Designing a minibinder against a Symmachiella GAF domain

An arginine projects from a helix in the middle of this binding site, with alanines, a leucine and a second arginine nearby. The target is a GAF domain-containing protein from Symmachiella, possibly just one domain of it, and the binder is a helical miniprotein of 80 residues. All structures and outcomes here are predicted by computer, not measured.

Target sequence: MEQSSDLNPILSAFQKDLHAGTPPLDALRAILTATSGRAVGLWRRQDDTLLQIGFCTVDDMPAETHDAFAAATKHVPLNETGLGIVKAVQTAAPALADLDTQATVLETSATWLARFAARRSLAVPTLSNGTINGVLAVSTAKDLTPGHAEWDLICRLAAELGDLLPTSD

Starting binder: SRLIEELRRAFKDHPDPAKFIKEFKRAMIELYKAYERLLREAERESEEAAKRVFRAYFELIGELGKLLEEAEEEEARARQ

Here is the predicted structure of the unmutated complex.
């Protein structure tokens, strides 16, 4: 079980950038390091749309791949059923896209996983006052299942992030 | 590349574009799985072999991703 002291540097970095109204890239990059992830993003819910707050990838990701996903998910309608970030919001629960078991259900996520050279991704909703207001997602080539430290870290971060997200534009 | 141009022509000539796109997506996933196996083998040989496999994969999957985006845009326009 992760200690809350391990989260504080990451949460502080989120708070700094979110307060300044800038993408929280330092915090997102720290998540990539802590999870050995290949891609990480944060989206805020506004009505029936997810608005991208920030997205970053490992240094060896081609810029073209990074830019394509960032553009494709800048605004994501909540009726987009092939994406894990939408599934997480719709079900109010973690959504795992895994090429071995769930590729046919989250087909759009699966093709992005291939483009990232990642086997799976986990999307976890963020909450404020019991309302889902966003989603944090990490893609990785490593195992990612409940009970793994990386899974627990992502879930604990998402649980703290909801109260840090902007409430509206 | 010649493979990408052949795939582009196959898409344009395909009688069912939506089916072509779905099968194309599945082929991209199978390509990644093949890449995983090749990368593990290359890593056992040398760091340089692994870098070559990695670069080759990203060149190919990147071109396939662009073709997928083009195909999806063309199929969406045809439905309007």
């Amino acid at each position: 079980m992760e200690q809350s002291s391990d989260l504080n540097p990451i949460l502080s970095a989120f708070q700094k950038d979110l307060h300044a109204g800038t993408p929280p890239l330092d915090a997102l990059r720290a998540i990539l390091t802590a999870t050995s992830g290949r891609a990480v993003g944060l989206w805020r819910r506004q009505d029936d749309t997810l608005l991208q707050i920030g997205f970053c990838t490992v240094d060896d990701m081609p810029a073209e791949t990074h830019d394509a996903f960032a553009a494709a998910t800048k605004h994501v309608p909540l009726n987009e059923t092939g994406l894990g970030i939408v599934k997480a919001v719709q079900t109010a629960a973690p959504a795992l896209a895994d090429l071995d078991t769930q590729a046919t259900v989250l087909e759009t996520s699966a093709t992005w996983l291939a483009r990232f050279a990642a086997r799976r991704s986990l999307a976890v909703p963020t909450l404020s006052n019991g309302t889902i207001n966003g989603v944090l997602a990490v893609s990785t080539a490593k195992d990612l299942t409940p009970g793994h430290a990386e899974w627990d870290l992502i879930c604990r971060l998402a649980a703290e992030l909801g109260d840090l997200l902007p409430t509206s534009d | 590349s010649r493979l990408i141009e052949e795939l582009r022509r196959a898409f344009k000539d395909h009688p069912d574009p939506a089916k072509f796109i779905k099968e194309f997506k599945r082929a991209m996933i199978e390509l990644y799985k093949a890449y995983e196996r090749l990368l593990r083998e290359a890593e056992r040989e040398s760091e340089e072999a692994a870098k070559r496999v990695f670069r080759a994969y990203f060149e190919l999957i990147g071109e396939l991703g662009k073709l997928l985006e083009e195909a999806e845009e063309e199929e969406a326009r045809a439905r309007q």

Each trial mutates the template, meaning the best binder so far. Target residues are labelled as such, and all others belong to the binder.

Trial 1 puts phenylalanine in place of Glu36, a helix 2 residue that forms a salt bridge with target Arg119. Predicted affinity falls sharply. No reliable bound structure emerges, plausibly because a neutral ring cannot replace the charge pair.

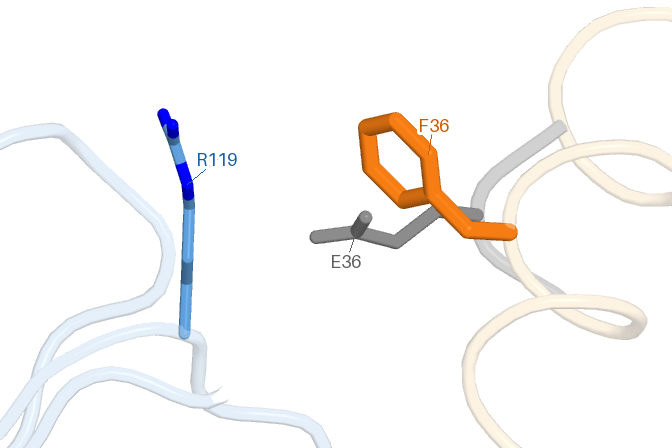
Phenylalanine in place of Glu36 near target Arg119, with the old side chain gray, the new one orange and target residues blue. The close-ups each come from a single predicted structure, whose polar contacts are dashed; a bond that most other predictions lack is treated as absent in the text.

Trial 2 tries asparagine in place of Tyr32. This helix 2 tyrosine lies against target Leu99, Ala114, Ala117, Ala118 and Arg119, and hydrogen bonds to that arginine's backbone. Predicted binding is much weaker, and the binder's placement becomes uncertain. Asparagine is probably too short and polar to cover this patch.

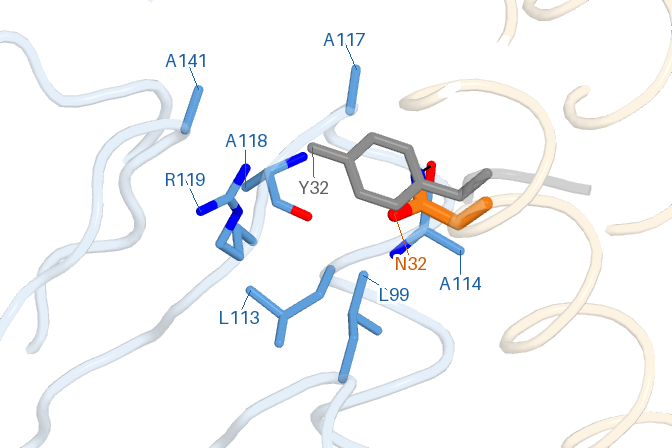
Asparagine in place of Tyr32, with target Leu99, Ala114, Ala117 and Arg119.

Trial 3 combines valine in place of Ile29, tyrosine in place of Glu36 and histidine in place of Gly62. Ile29, on helix 2, touches target Leu99 and Ala110, Glu36 pairs with target Arg119, and Gly62, on helix 3, has no regular partner. The variant ranks far worse and has no dependable pose. Losing the salt bridge is one suspect, but the three effects cannot be separated.

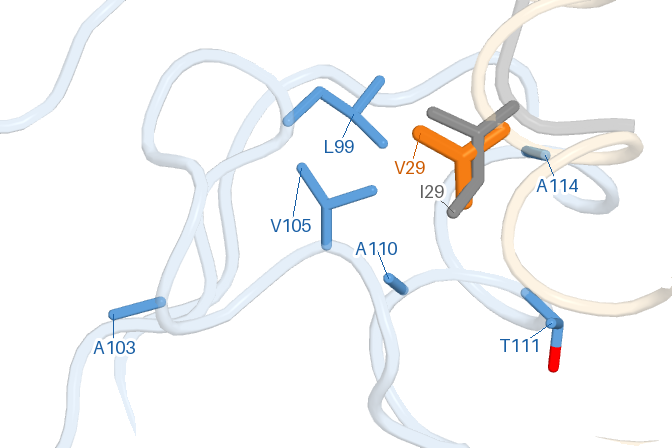
Valine in place of Ile29, with target Leu99, Ala110 and Thr111.

Trial 4 stays on helix 2, with tyrosine in place of Arg26, glutamine in place of Met28 and isoleucine in place of Tyr32. The originals respectively pair with target Glu107, lean on target Arg115 and cover the alanine patch. The predicted effect is strongly negative. The complex cannot be modelled with confidence, and removing Tyr32 may be part of the cause.

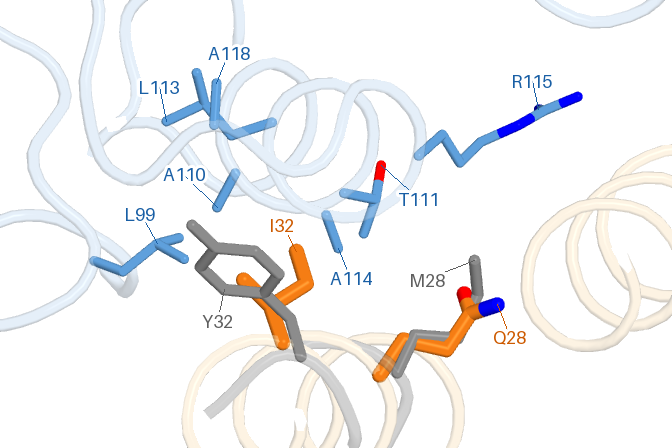
Isoleucine in place of Tyr32 and glutamine in place of Met28, overlaid on the template's pose near target Leu99, Ala114 and Arg115.

Trial 5 uses glutamate in place of Lys22, which reaches from helix 2 to target Glu107. Predicted affinity is essentially unchanged. The glutamate makes no lasting contact, so the lysine's interaction seems dispensable.

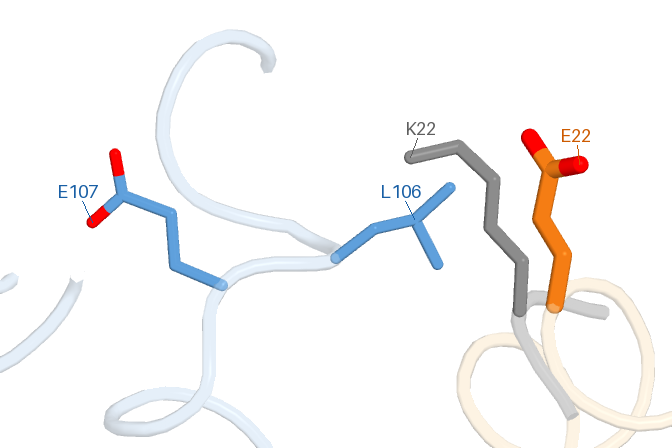
Glutamate in place of Lys22, with target Leu106 and Glu107.

Trial 6 has valine in place of Ile29, lysine in place of Glu63 and alanine in place of Gly65. Ile29 meets target Leu99 and Ala110, while on helix 3 Glu63 has no steady partner and Gly65 grazes target Arg115. The result is inferior by the score. Valine keeps both neighbours and alanine rests on the arginine, but Lys66 stops packing against target Glu64. A looser fit at 29 or crowding at 65 could contribute, though neither is isolated.

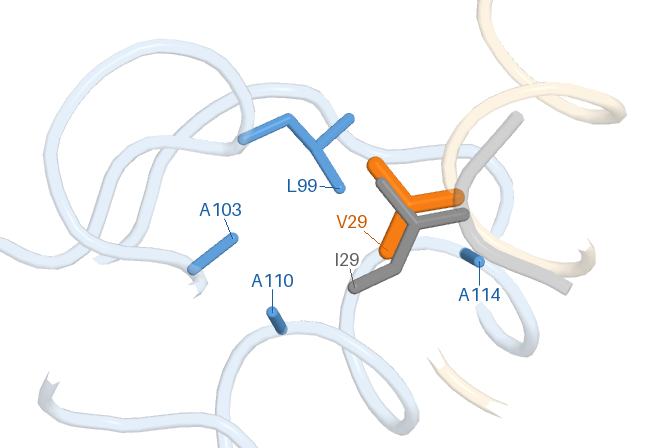
Valine in place of Ile29, with target Leu99, Ala103 and Ala110.

Trial 7 sets glutamate in place of Ile29, against the same target Leu99 and Ala110. Predicted affinity falls steeply, leaving no trustworthy pose. Burying a charge among nonpolar side chains is the likely cost.

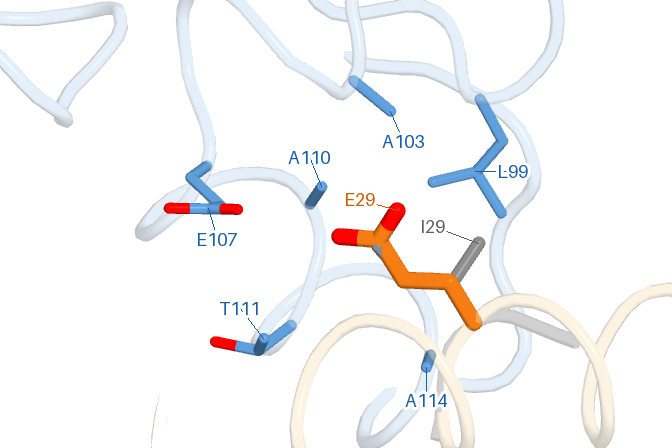
Glutamate in place of Ile29, overlaid on the template's pose near target Leu99 and Ala110.

Trial 8 introduces proline in place of Tyr32, the ring covering the target's alanine patch. It ranks much worse, with no clear binding arrangement. Proline lacks both the aromatic surface and the hydroxyl, and may also distort helix 2.

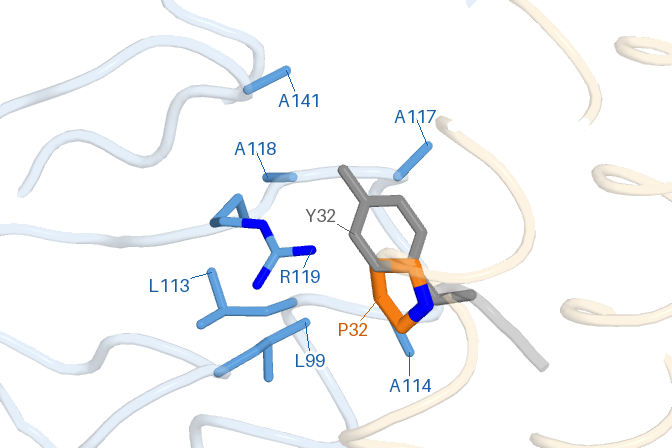
Proline in place of Tyr32, overlaid on the template's pose near target Leu99, Ala114 and Arg119.

Trial 9 tests isoleucine in place of Tyr57, a helix 3 residue that hydrogen bonds to the backbone of target Ala114. Predicted binding is far weaker. The docking is uncertain, possibly because isoleucine's side chain cannot supply that bond.

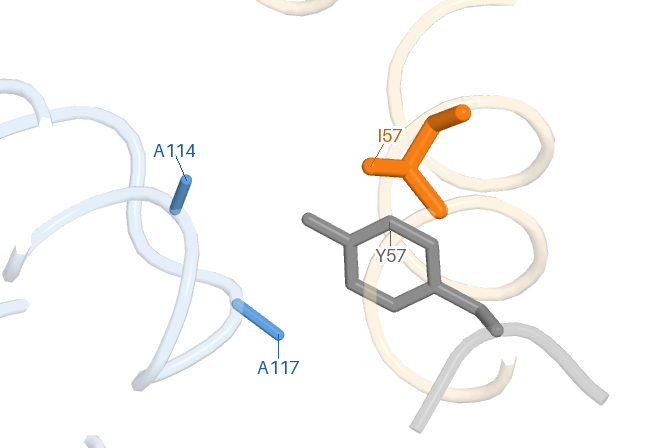
Isoleucine in place of Tyr57, with target Ala114 and Ala117.

Trial 10 puts tyrosine in place of Phe58, which sits on helix 3 against target Met61, Pro62, Phe116 and Ala117. Predicted affinity falls. Yet tyrosine keeps those contacts and adds hydrogen bonds to target Arg38 and the backbone of target Phe116, while Phe54 also reaches that arginine. The contacts do not explain the loss, although stripping water from the hydroxyl may cost more than the bonds repay.

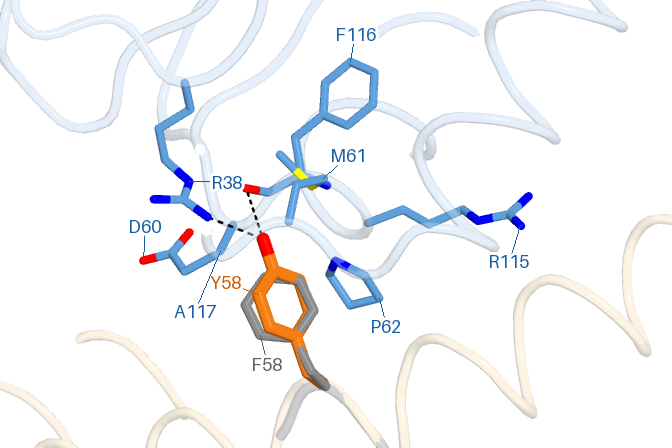
Tyrosine in place of Phe58, with target Arg38, Met61, Pro62 and Phe116.

Trial 11 brings leucine in place of Ile29, arginine in place of Phe54 and aspartate in place of Glu69. Ile29 contacts target Leu99 and Ala110. On helix 3, Phe54 touches target Asp60 and Glu69 forms a salt bridge with target Arg115. Predicted affinity rises, and all three mutations enter the template. Leucine adds target Thr111 to its neighbours, Arg54 has no persistent contact, and Asp69 keeps the bridge. No single mutation can take the credit.

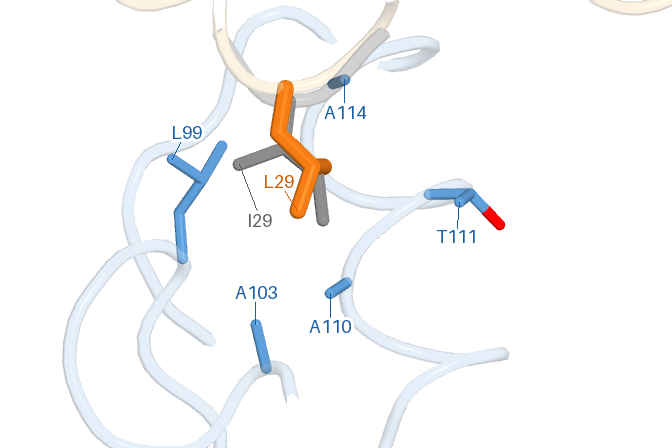
Leucine in place of Ile29, with target Leu99, Ala110 and Thr111.

Trial 12 repeats phenylalanine in place of Glu36 on the new template, where the glutamate still pairs with target Arg119. The predicted effect is heavily negative. The ring lies against the arginine, while Tyr32 loses its packing there but gains hydrogen bonds to the target backbone. A salt bridge from Lys33 to target Asp100 also disappears. Packing apparently cannot substitute for the charge at 36.

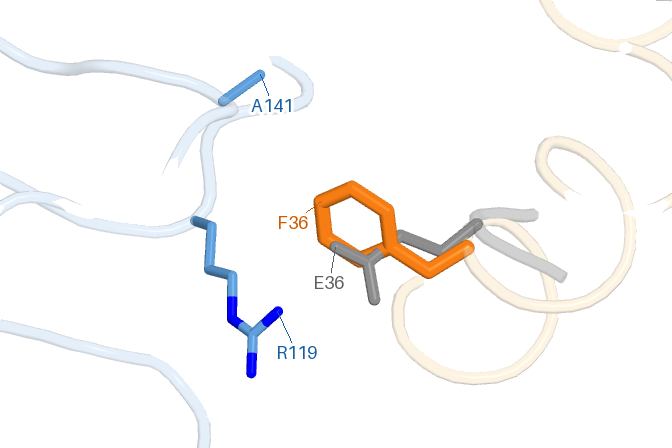
Phenylalanine in place of Glu36, with target Arg119 and Ala141.

Trial 13 combines leucine in place of Met28, lysine in place of Arg54 and glutamate in place of Tyr57. Met28 rests on target Arg115, Arg54 has no fixed partner, and Tyr57 bonds to target Ala114 and touches target Ala117. This design is far inferior by the score. Leu28 only skims the surface, Lys54 sits near the like-charged target Arg38, and Glu57 makes no steady contact. Leu29 and Tyr32 also lose some packing, so several causes are plausible.

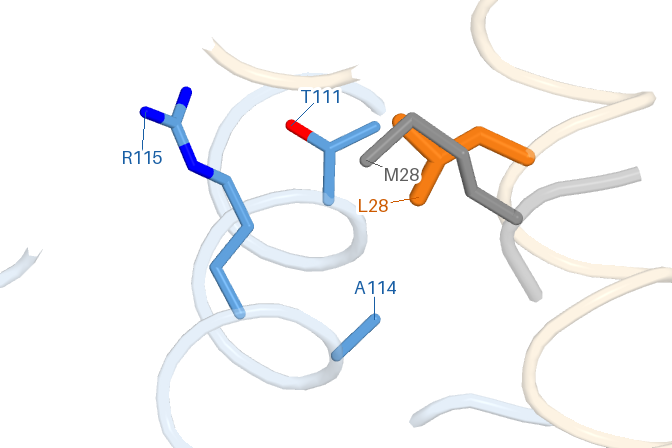
Leucine in place of Met28, with target Thr111, Ala114 and Arg115.

Trial 14 uses phenylalanine in place of Tyr57, whose hydroxyl bonds to the backbone of target Ala114. Predicted binding is much weaker. The ring still touches target Ala117, but the bond is gone and Phe58 loses target Met61. Since only an oxygen is removed, this is good evidence that the hydrogen bond matters.

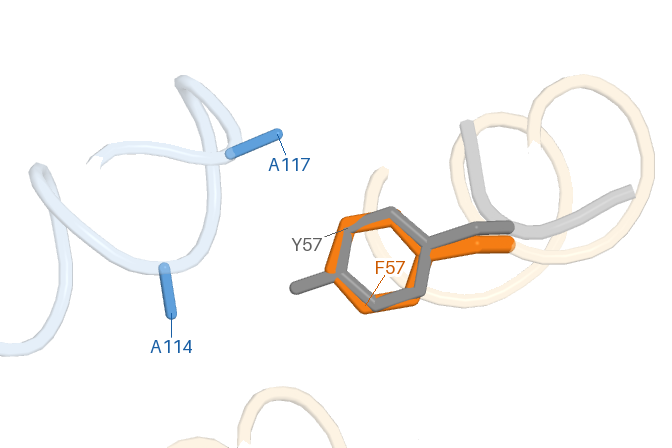
Phenylalanine in place of Tyr57, with target Ala114 and Ala117.

Trial 15 has arginine in place of Lys22, tyrosine in place of Lys33 and alanine in place of Asp69. Lys22 brushes target Glu107, Lys33 bridges from helix 2 to target Asp100, and Asp69 pairs with target Arg115. Predicted affinity falls a long way. Tyr33 hydrogen bonds to target Asp100 and the backbone of target Leu99, but Arg22 hardly reaches the target, Ala69 has no partner, and Tyr32 and Tyr57 lose packing. The new bonds probably cannot offset the lost charge pairs.

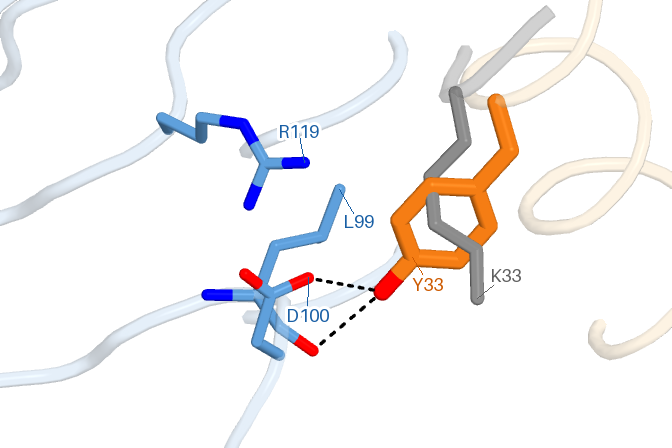
Tyrosine in place of Lys33, with target Leu99, Asp100 and Arg119.

Trial 16 tries glycine in place of Asp69, the partner of target Arg115. It ranks far worse. The salt bridge vanishes, and Tyr57 and Phe58 each lose some packing. The acid appears important, though glycine may also loosen the helix.

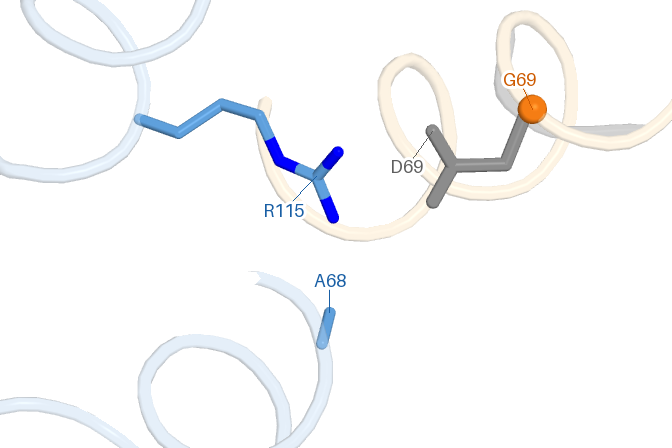
Glycine in place of Asp69, with target Ala68 and Arg115.

Trial 17 puts methionine in place of Phe58, the ring against target Met61, Pro62, Phe116 and Ala117. Predicted binding is stronger, and Met58 joins the template. It keeps all those neighbours except target Met61. The contacts alone do not explain the gain, but a flexible nonpolar chain may fit here more comfortably than either aromatic ring.

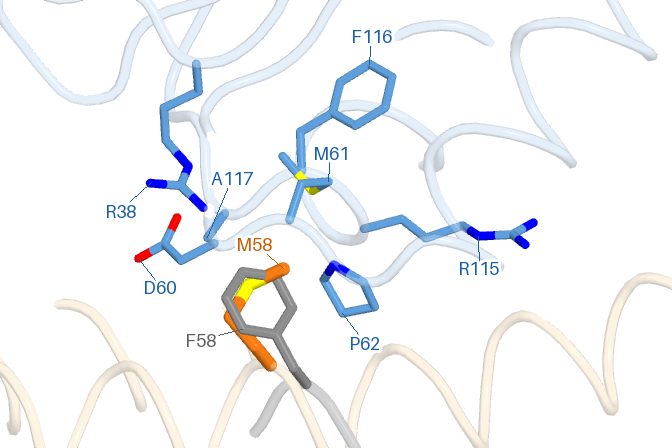
Methionine in place of Phe58, with target Met61, Pro62, Phe116 and Ala117.

Trial 18 tests isoleucine in place of Leu29, which touches target Leu99, Ala110 and Thr111. The variant ranks about level, so the template keeps leucine. Isoleucine reaches the same residues, which suggests that either shape serves and that the gain in trial 11 may have come from its other mutations.

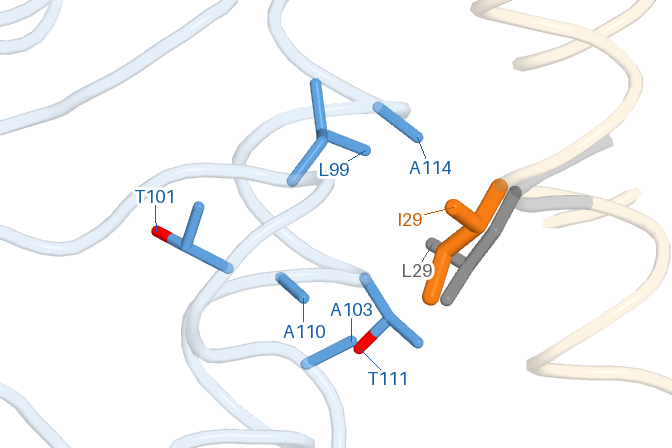
Isoleucine in place of Leu29, with target Leu99, Ala110 and Thr111.

The best design overall comes from trial 17 and differs from the start by Leu29, Arg54, Met58 and Asp69. It ranks far better than the starting binder, and its interface is predicted with confidence.

Final binder: SRLIEELRRAFKDHPDPAKFIKEFKRAMLELYKAYERLLREAERESEEAAKRVRRAYMELIGELGKLLDEAEEEEARARQ

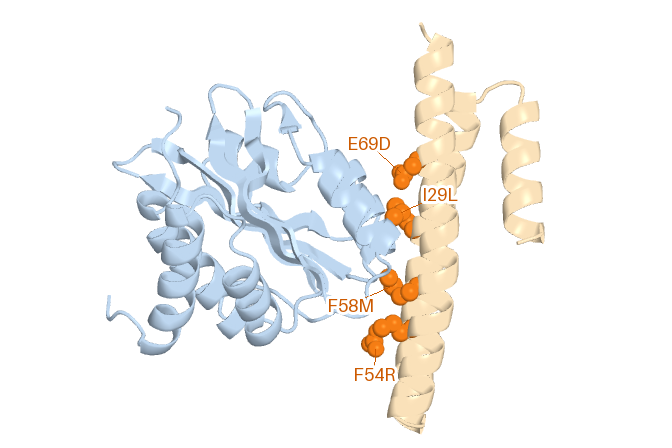
The final complex, with the target pale blue, the binder pale orange and side chains that differ from the start as orange spheres.

For this target, the predictions favor a nonpolar core with two tyrosines that hydrogen bond to the target's backbone: Tyr32 to target Arg119, and Tyr57 to target Ala114. They also favor an acid for each of two arginines, with glutamate at 36 facing target Arg119 and aspartate or glutamate at 69 facing target Arg115. Leucine or isoleucine suits position 29, and methionine is the best residue tried at 58. Met28, Tyr35, Ile61 and the backbone of Gly65 complete the modelled interface, though none is tested alone. Position 22 tolerates a charge reversal, while the value of Arg54 is uncertain because it ends up near the like-charged target Arg38.

The predictions argue against a buried charge at 29, replacing either core tyrosine, removing the acids at 36 and 69, or adding a hydroxyl at 58, even though it makes extra hydrogen bonds.